# Side-chain chemistry at a Clostridium polymerase beta domain interface

A surface that mixes hydrophobic side chains, exposed strand backbone and acidic groups poses a chemical problem: a binder must cover the nonpolar parts while compensating any polar group it removes from water. Here that surface belongs to the DNA polymerase beta domain protein region from Clostridium, and its partner is a 73-residue minibinder. All structures and effects on binding described here are computed predictions, not laboratory measurements.

Target sequence: MKETIKKILSEVPSSTEIYVFGSVLRSLQPNDLDILVIYDSKVYPKANIYDACKRISEVLYEAFNLPIDLTVLSYSENDAMNFIKEVKARELKFFLQGKFFKDGLSEK

Starting binder: MSFEELFEELERKLKEAEEKKNYTFEAYEEALDVQRKLIKKLEEDPNPENKARILEKMEKISRMFTFRVKPEQ

Here is the predicted structure of the unmutated complex.
């Protein structure tokens, strides 16, 4: 469980923030996993961020066995769209903790 | 370019990808390039109607290019 979380988080590209949104936050049996990647456009010229997203998508697919729907925004684009609030996104780290530690392991 | 020209460019790219079943990261990158231009134009010319249209296109793009481990990405 803890190793699974560490493996997923180790694939997070540097200078990015990753969030989860959509039905996975509200349903016991979602059809897909909606992922928001927010990146620093000064670190990632356009093409490089898409290659970086392939790895995290593969690891998330392996962990959850769900199709991965990516939304990719720079910080300025997220601010312009107010996207995190529009979709009530939750940080990936906290989502993983809730998913894998809710069995009462962290409560003990 | 105007909002309408950008929306038309995006729709052309999405229709071409759908017709050819080209759901690669490269096709996704091309759609995201147009999405980036739309958001930049929204920053320059704030408009609630166009913001809503951009949000709809963002959802369409993400669902159309759903990524799996299986072949064809």
């Amino acid at each position: 469980m803890k190793e699974t979380i560490k493996k997923i988080l180790s694939e997070v590209p540097s200078s990015t923030e990753i969030y989860v949104f959509g039905s996975v936050l509200r349903s016991l049996q979602p059809n897909d996993l909606d992922i928001l990647v927010i990146y620093d456009s000064k670190v990632y010229p356009k093409a490089n961020i898409y290659d970086a997203c392939k790895r995290i998508s593969e690891v998330l697919y392996e962990a959850f066995n769900l199709p991965i729907d990516l939304t990719v925004l720079s910080y300025s684009e997220n601010d312009a769209m107010n996207f995190i609030k529009e979709v009530k996104a939750r940080e990936l780290k906290f989502f993983l903790q809730g998913k894998f530690f809710k069995d009462g392991l962290s409560e003990k | 370019m105007s909002f309408e020209e950008l929306f038309e460019e995006l729709e052309r790219k999405l229709k071409e990808a759908e017709e050819k079943k080209n759901y690669t990261f490269e096709a996704y990158e091309e759609a995201l390039d147009v999405q980036r231009k739309l958001i930049k134009k929204l920053e320059e010319d704030p408009n609630p109607e166009n913001k809503a249209r951009i949000l709809e296109k963002m959802e369409k793009i993400s669902r159309m290019f759903t990524f799996r481990v299986k072949p064809e990405q």

The binder's second helix lies against target Y50, L70 and E77, its third helix covers target M81 and F83, and its terminal loop runs beside target I68. Each candidate is compared with the template, the best design so far.

## F67Y and V69G

With F67Y and V69G, the candidate ranks higher and becomes the template. In the terminal loop, Y67 keeps the backbone hydrogen bond to target I68 and adds packing against target S57, E58, Y61 and I68. G69 largely gives up valine's contact with target Y61, which now hydrogen-bonds to the backbone of binder R68. Neither edit can be credited alone.

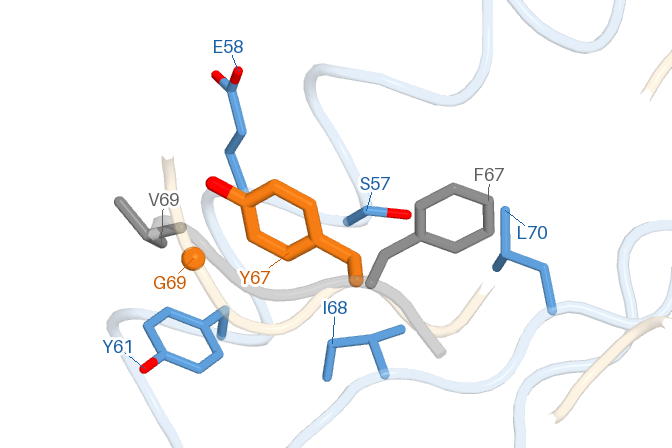
F67Y and V69G beside target S57, E58, Y61 and I68, with old side chains gray, new ones orange and target residues blue. The close-ups each come from a single predicted structure, whose polar contacts are dashed; a bond that most other predictions lack is treated as absent in the text.

## K51T

K51T is predicted to be severely damaging. From the third helix, lysine packs against target M81, hydrogen-bonds to its backbone and forms a salt bridge with target E86. Threonine, short and neutral, only grazes the methionine and probably cannot span the gap.

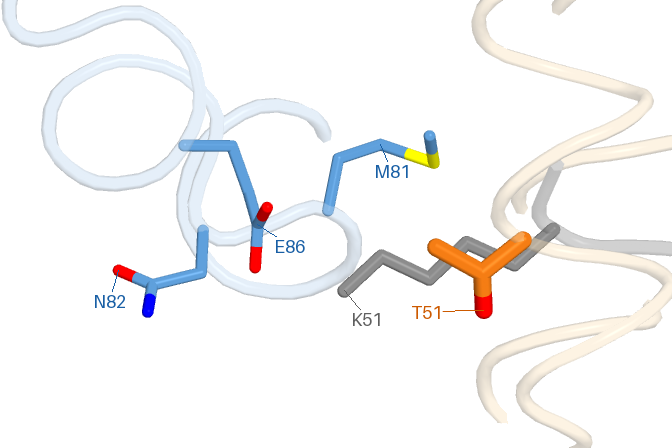
K51T beside target M81, N82 and E86.

## I39F and G69M

Combining I39F with G69M leaves the ranking about the same, and the template stays. The binder shifts: F39, in the second helix, keeps target M81 but trades target E77 for F83 and E86, while binder M69 reaches target Y50. Gains and losses appear to balance.

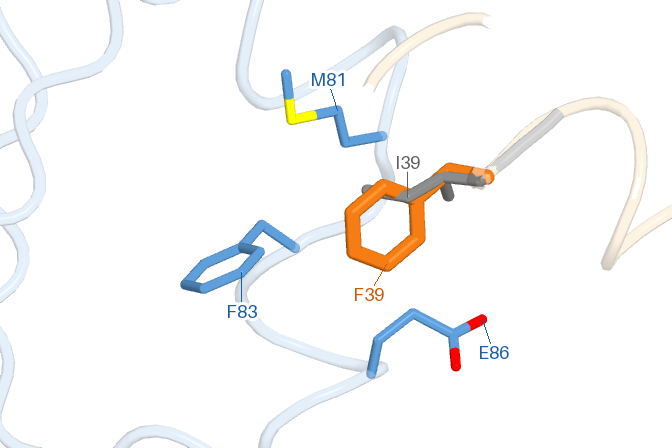
I39F near target M81, F83 and E86, with the old binder overlaid on the new pose.

## M58Q and R63V

The candidate carrying M58Q and R63V ranks far lower. In the third helix, polar Q58 touches target T71 where methionine covers target L73 and F83, and V63 forfeits arginine's salt bridges to target D32 and D69. Either loss could be responsible.

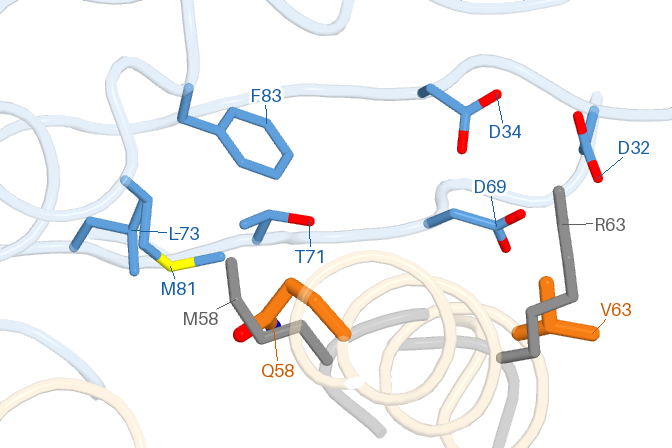
M58Q and R63V near target D32, D69, T71, L73 and F83.

## Y67I

Y67I is predicted to be tolerated, with about the same rank, and is not carried forward. Isoleucine keeps the backbone bond to target I68 and replaces tyrosine's broad packing with a contact to target L70. An aromatic ring therefore seems dispensable here.

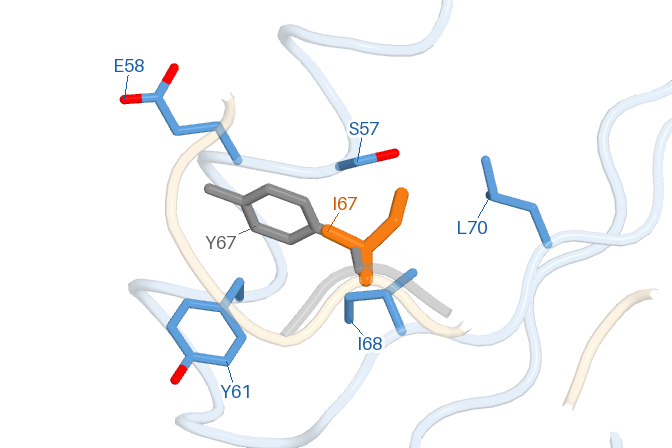
Y67I among target S57, E58, Y61, I68 and L70.

## Y67M

By the model, Y67M makes binding less likely. The backbone bond survives, but methionine packs only against target S57, and binder R68 loses its hydrogen bond to target Y61. Unlike isoleucine, this flexible chain finds no substitute hydrophobic partner, which may explain the difference.

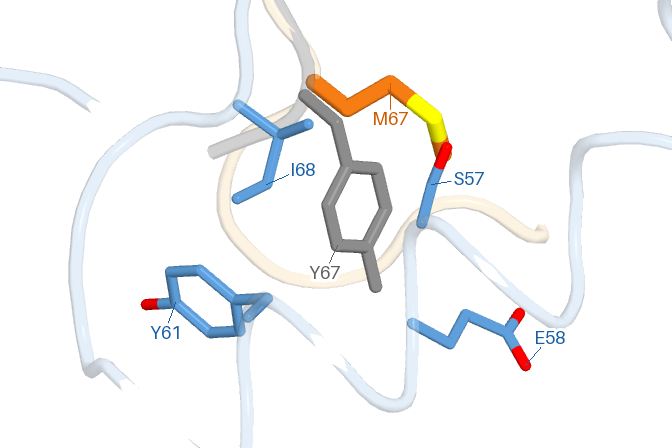
Y67M among target S57, E58, Y61 and I68.

## L55Q, T66W and Y67W

Together, L55Q, T66W and Y67W rank lower. Q55, in the third helix, keeps target F83 but loses target M81. The loop rearranges, perhaps to accommodate two bulky rings: W66 reaches target Y50, W67 moves toward target D32, and the loop's hydrogen bonds to target Y61, I68 and D69 disappear.

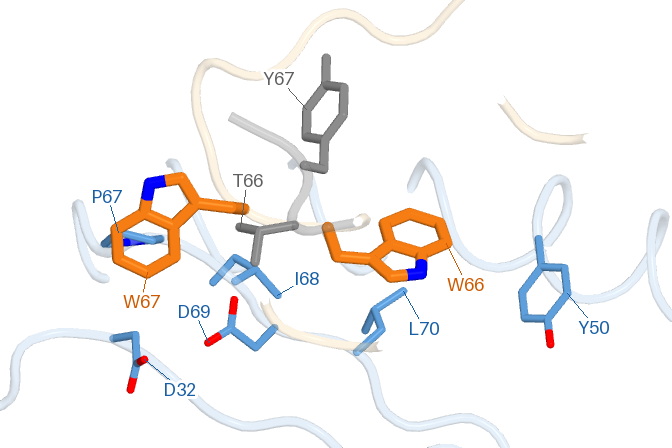
T66W and Y67W near target D32, Y50, P67 and D69, with the old binder overlaid on the new pose.

## K21R and G69V

K21R with G69V is predicted to be damaging. Binder loop position 21 makes no lasting contact with either side chain. The restored V69 merely brushes target E58, while binder Y67 loses its packing against target E58, Y61 and I68. Glycine may help that tyrosine settle, although its effect is not isolated.

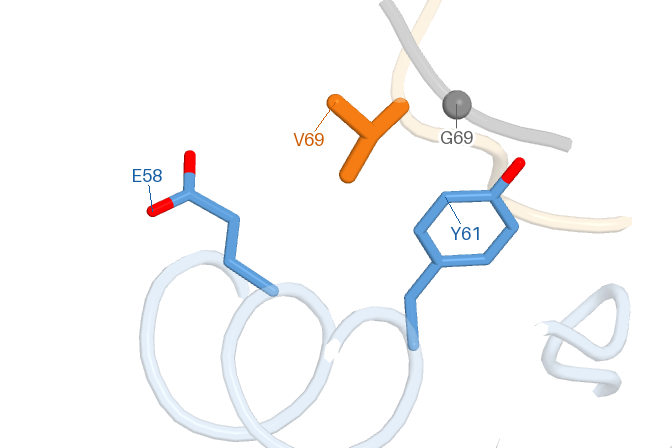
G69V beside target E58 and Y61.

## R36K and K51W

R36K and K51W make the candidate far less likely to bind, by the model. In the template, second-helix R36 engages target Y39, K46 and E77, while K51 holds target M81 and E86. The candidate cannot be placed reliably, so its contacts offer no explanation.

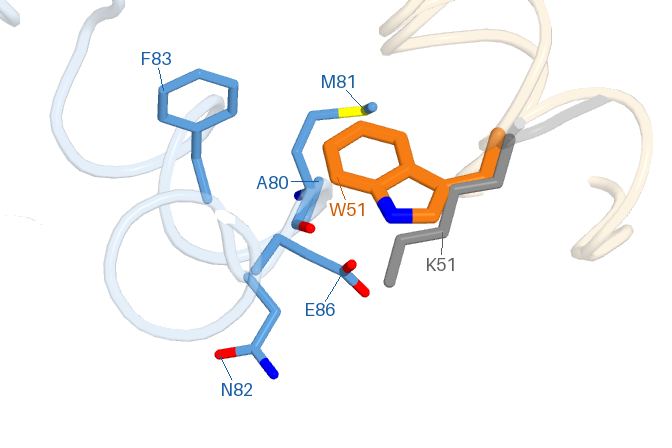
K51W overlaid on the template's pose, near target M81, F83 and E86.

## S62R

S62R ranks higher and enters the template. Serine's hydrogen bond from the third helix to the backbone of target L70 gives way to a salt bridge with target D34 and packing against target F21 and D69. A long, positive side chain plausibly suits this acidic patch.

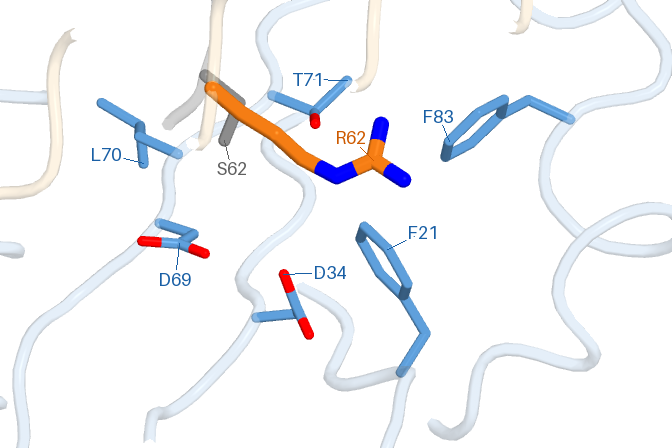
S62R near target F21, D34, D69 and L70.

## I39Y and R62N

Pairing I39Y with R62N is predicted to be severely damaging. The edits replace the isoleucine lying against target E77 and M81 and remove the charge paired with target D34. No dependable pose emerges to show which change matters more.

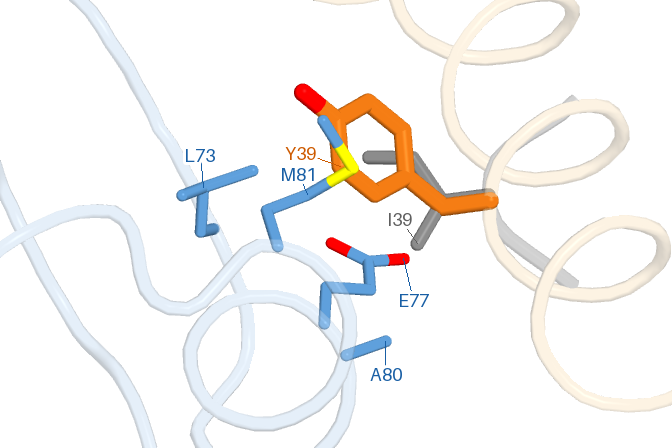
I39Y overlaid on the template's pose, near target L73, E77, A80 and M81.

## Y67K

Y67K ranks far lower. Lysine leaves tyrosine's site, including the backbone bond to target I68, for salt bridges with target D32 and D69. Binder F25, E29 and R62 also lose contacts, suggesting that the new charge draws the loop away and disturbs the wider interface.

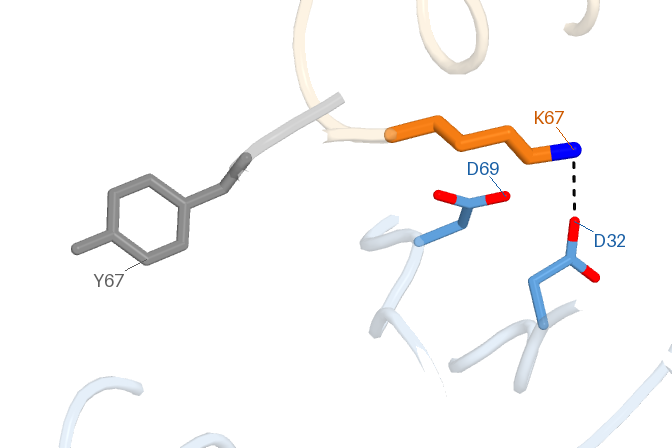
Y67K near target D32 and D69, with the old binder overlaid on the new pose.

## Y28F

Y28F is predicted to be advantageous and is carried forward. This second-helix ring still rests against target L70 but no longer hydrogen-bonds to its backbone. The contacts do not explain the gain; possibly the bond fails to repay the cost of removing the hydroxyl from water.

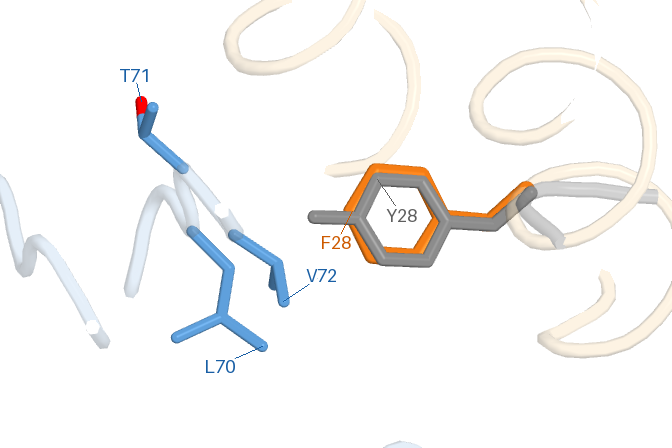
Y28F beside target L70, T71 and V72.

## R62S and Y67L

With R62S and Y67L, modelled binding is much less likely. S62 recovers its bond to the backbone of target L70 but surrenders the salt bridge to target D34. L67 preserves the backbone bond to target I68, yet packs only against target S57, as methionine does. Both changes may contribute.

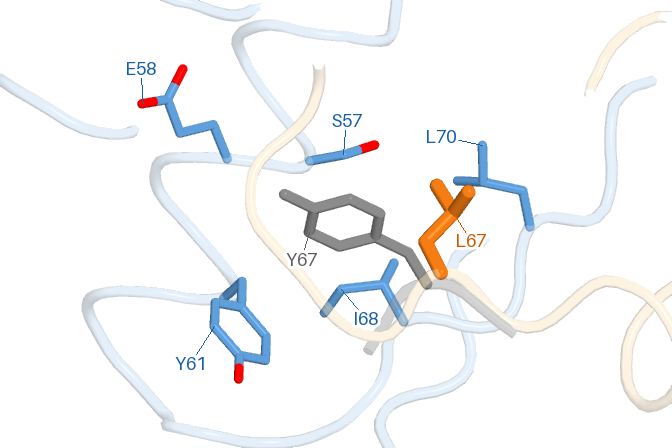
Y67L among target S57, E58, Y61, I68 and L70.

## F25W, E29F and T66S

The combination of F25W, E29F and T66S ranks higher and becomes the template. On the second helix, W25 keeps target K54 and L70 while exchanging target Y50 for S57, and F29 adds target K54 to glutamate's contact with target Y50. S66 sheds threonine's packing but retains the hydrogen bond to target D69. Broader aromatic coverage may help, though no edit is tested separately.

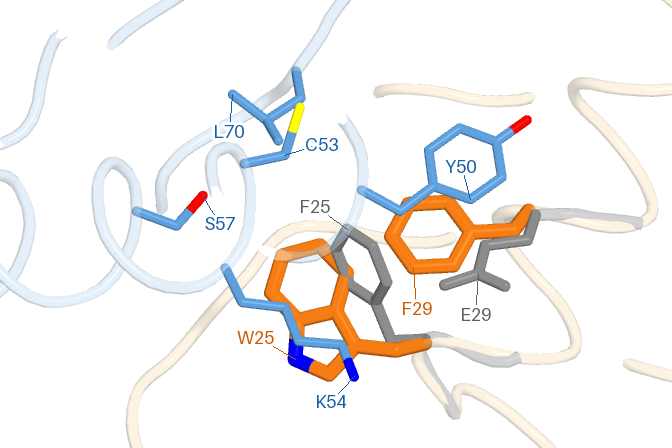
F25W and E29F near target Y50, C53, K54, S57 and L70.

## F29W and R63K

F29W plus R63K ranks about level with the template, which is retained. W29 keeps target Y50 and swaps target K54 for C53. K63 loses target D34 but still pairs with target D32 and D69, so the essential aromatic and positive character appears preserved.

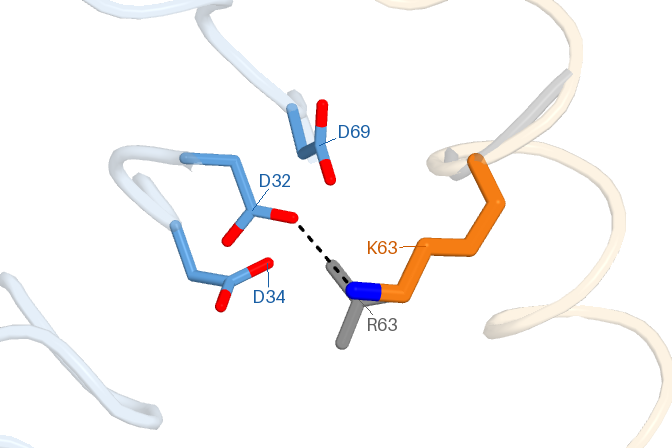
R63K beside target D32, D34 and D69.

## I39E, K51Y and Y67L

I39E, K51Y and Y67L together rank far lower. They alter two residues that contact target M81, along with the tyrosine against target Y61. Binder E39 might repel target E77, but without a reliable pose this remains conjecture.

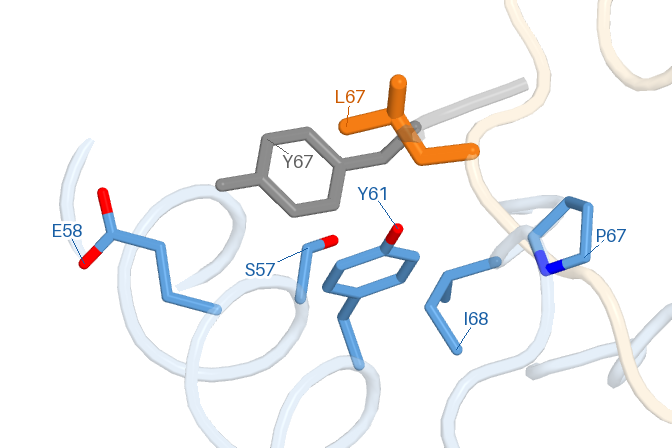
Y67L overlaid on the template's pose, near target S57, E58, Y61 and I68.

## L32F, Q35W and Y67H

The predicted effect of L32F, Q35W and Y67H is severely damaging. In the template's second helix, L32 packs against target V72 and Q35 skims target V72 and L73. Larger rings might crowd that strand, and histidine might replace tyrosine poorly, but the candidate's placement is too uncertain to tell.

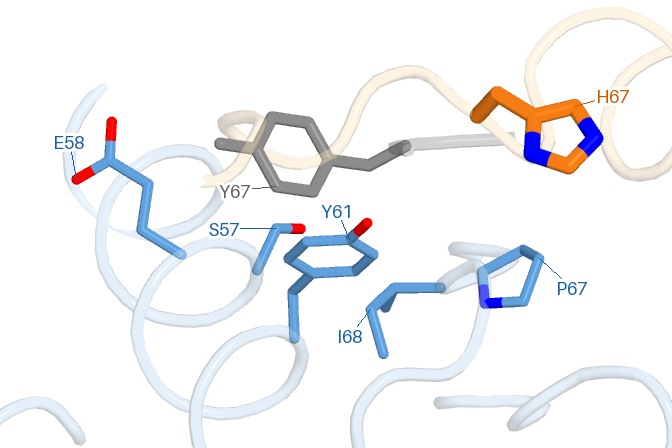
Y67H overlaid on the template's pose, near target S57, E58, Y61 and I68.

## The accumulated edits

The best design carries F25W, Y28F, E29F, S62R, T66S, F67Y and V69G. It ranks far higher than the starting binder, and its interface is predicted with confidence.

Final binder: MSFEELFEELERKLKEAEEKKNYTWEAFFEALDVQRKLIKKLEEDPNPENKARILEKMEKIRRMFSYRGKPEQ

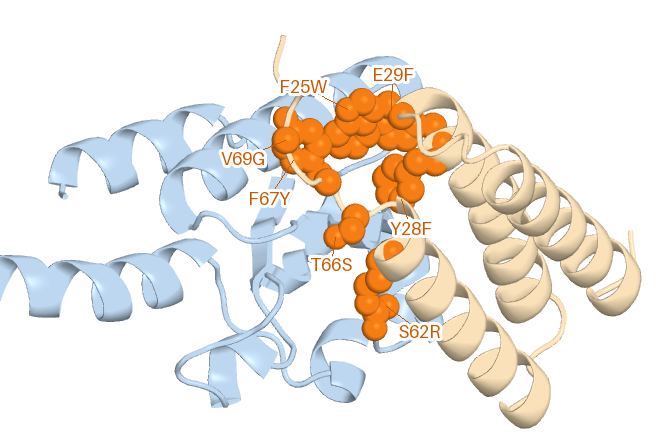
The final complex, with the target pale blue, the binder pale orange and side chains that differ from the start as orange spheres.

The predictions favor aromatic residues at binder positions 25, 28 and 29, covering target Y50, K54 and L70, with phenylalanine preferred to tyrosine at 28. Opposite target D32, D34 and D69, they favor arginine at binder position 62 and a positive side chain at 63. Binder K51 is best kept for its reach to target M81. Retaining binder R36 and the hydrophobic I39, L55 and M58 is also consistent with the rankings, although that evidence comes only from combined edits.

In the binder's terminal loop, the model favors tyrosine or isoleucine at 67, joining hydrophobic packing to a backbone bond with target I68, probably helped by a small hydroxyl side chain at 66 and glycine at 69. It disfavors lysine or methionine at 67, threonine at 51, and combinations that crowd the loop with tryptophans or strip positive charge from the third helix.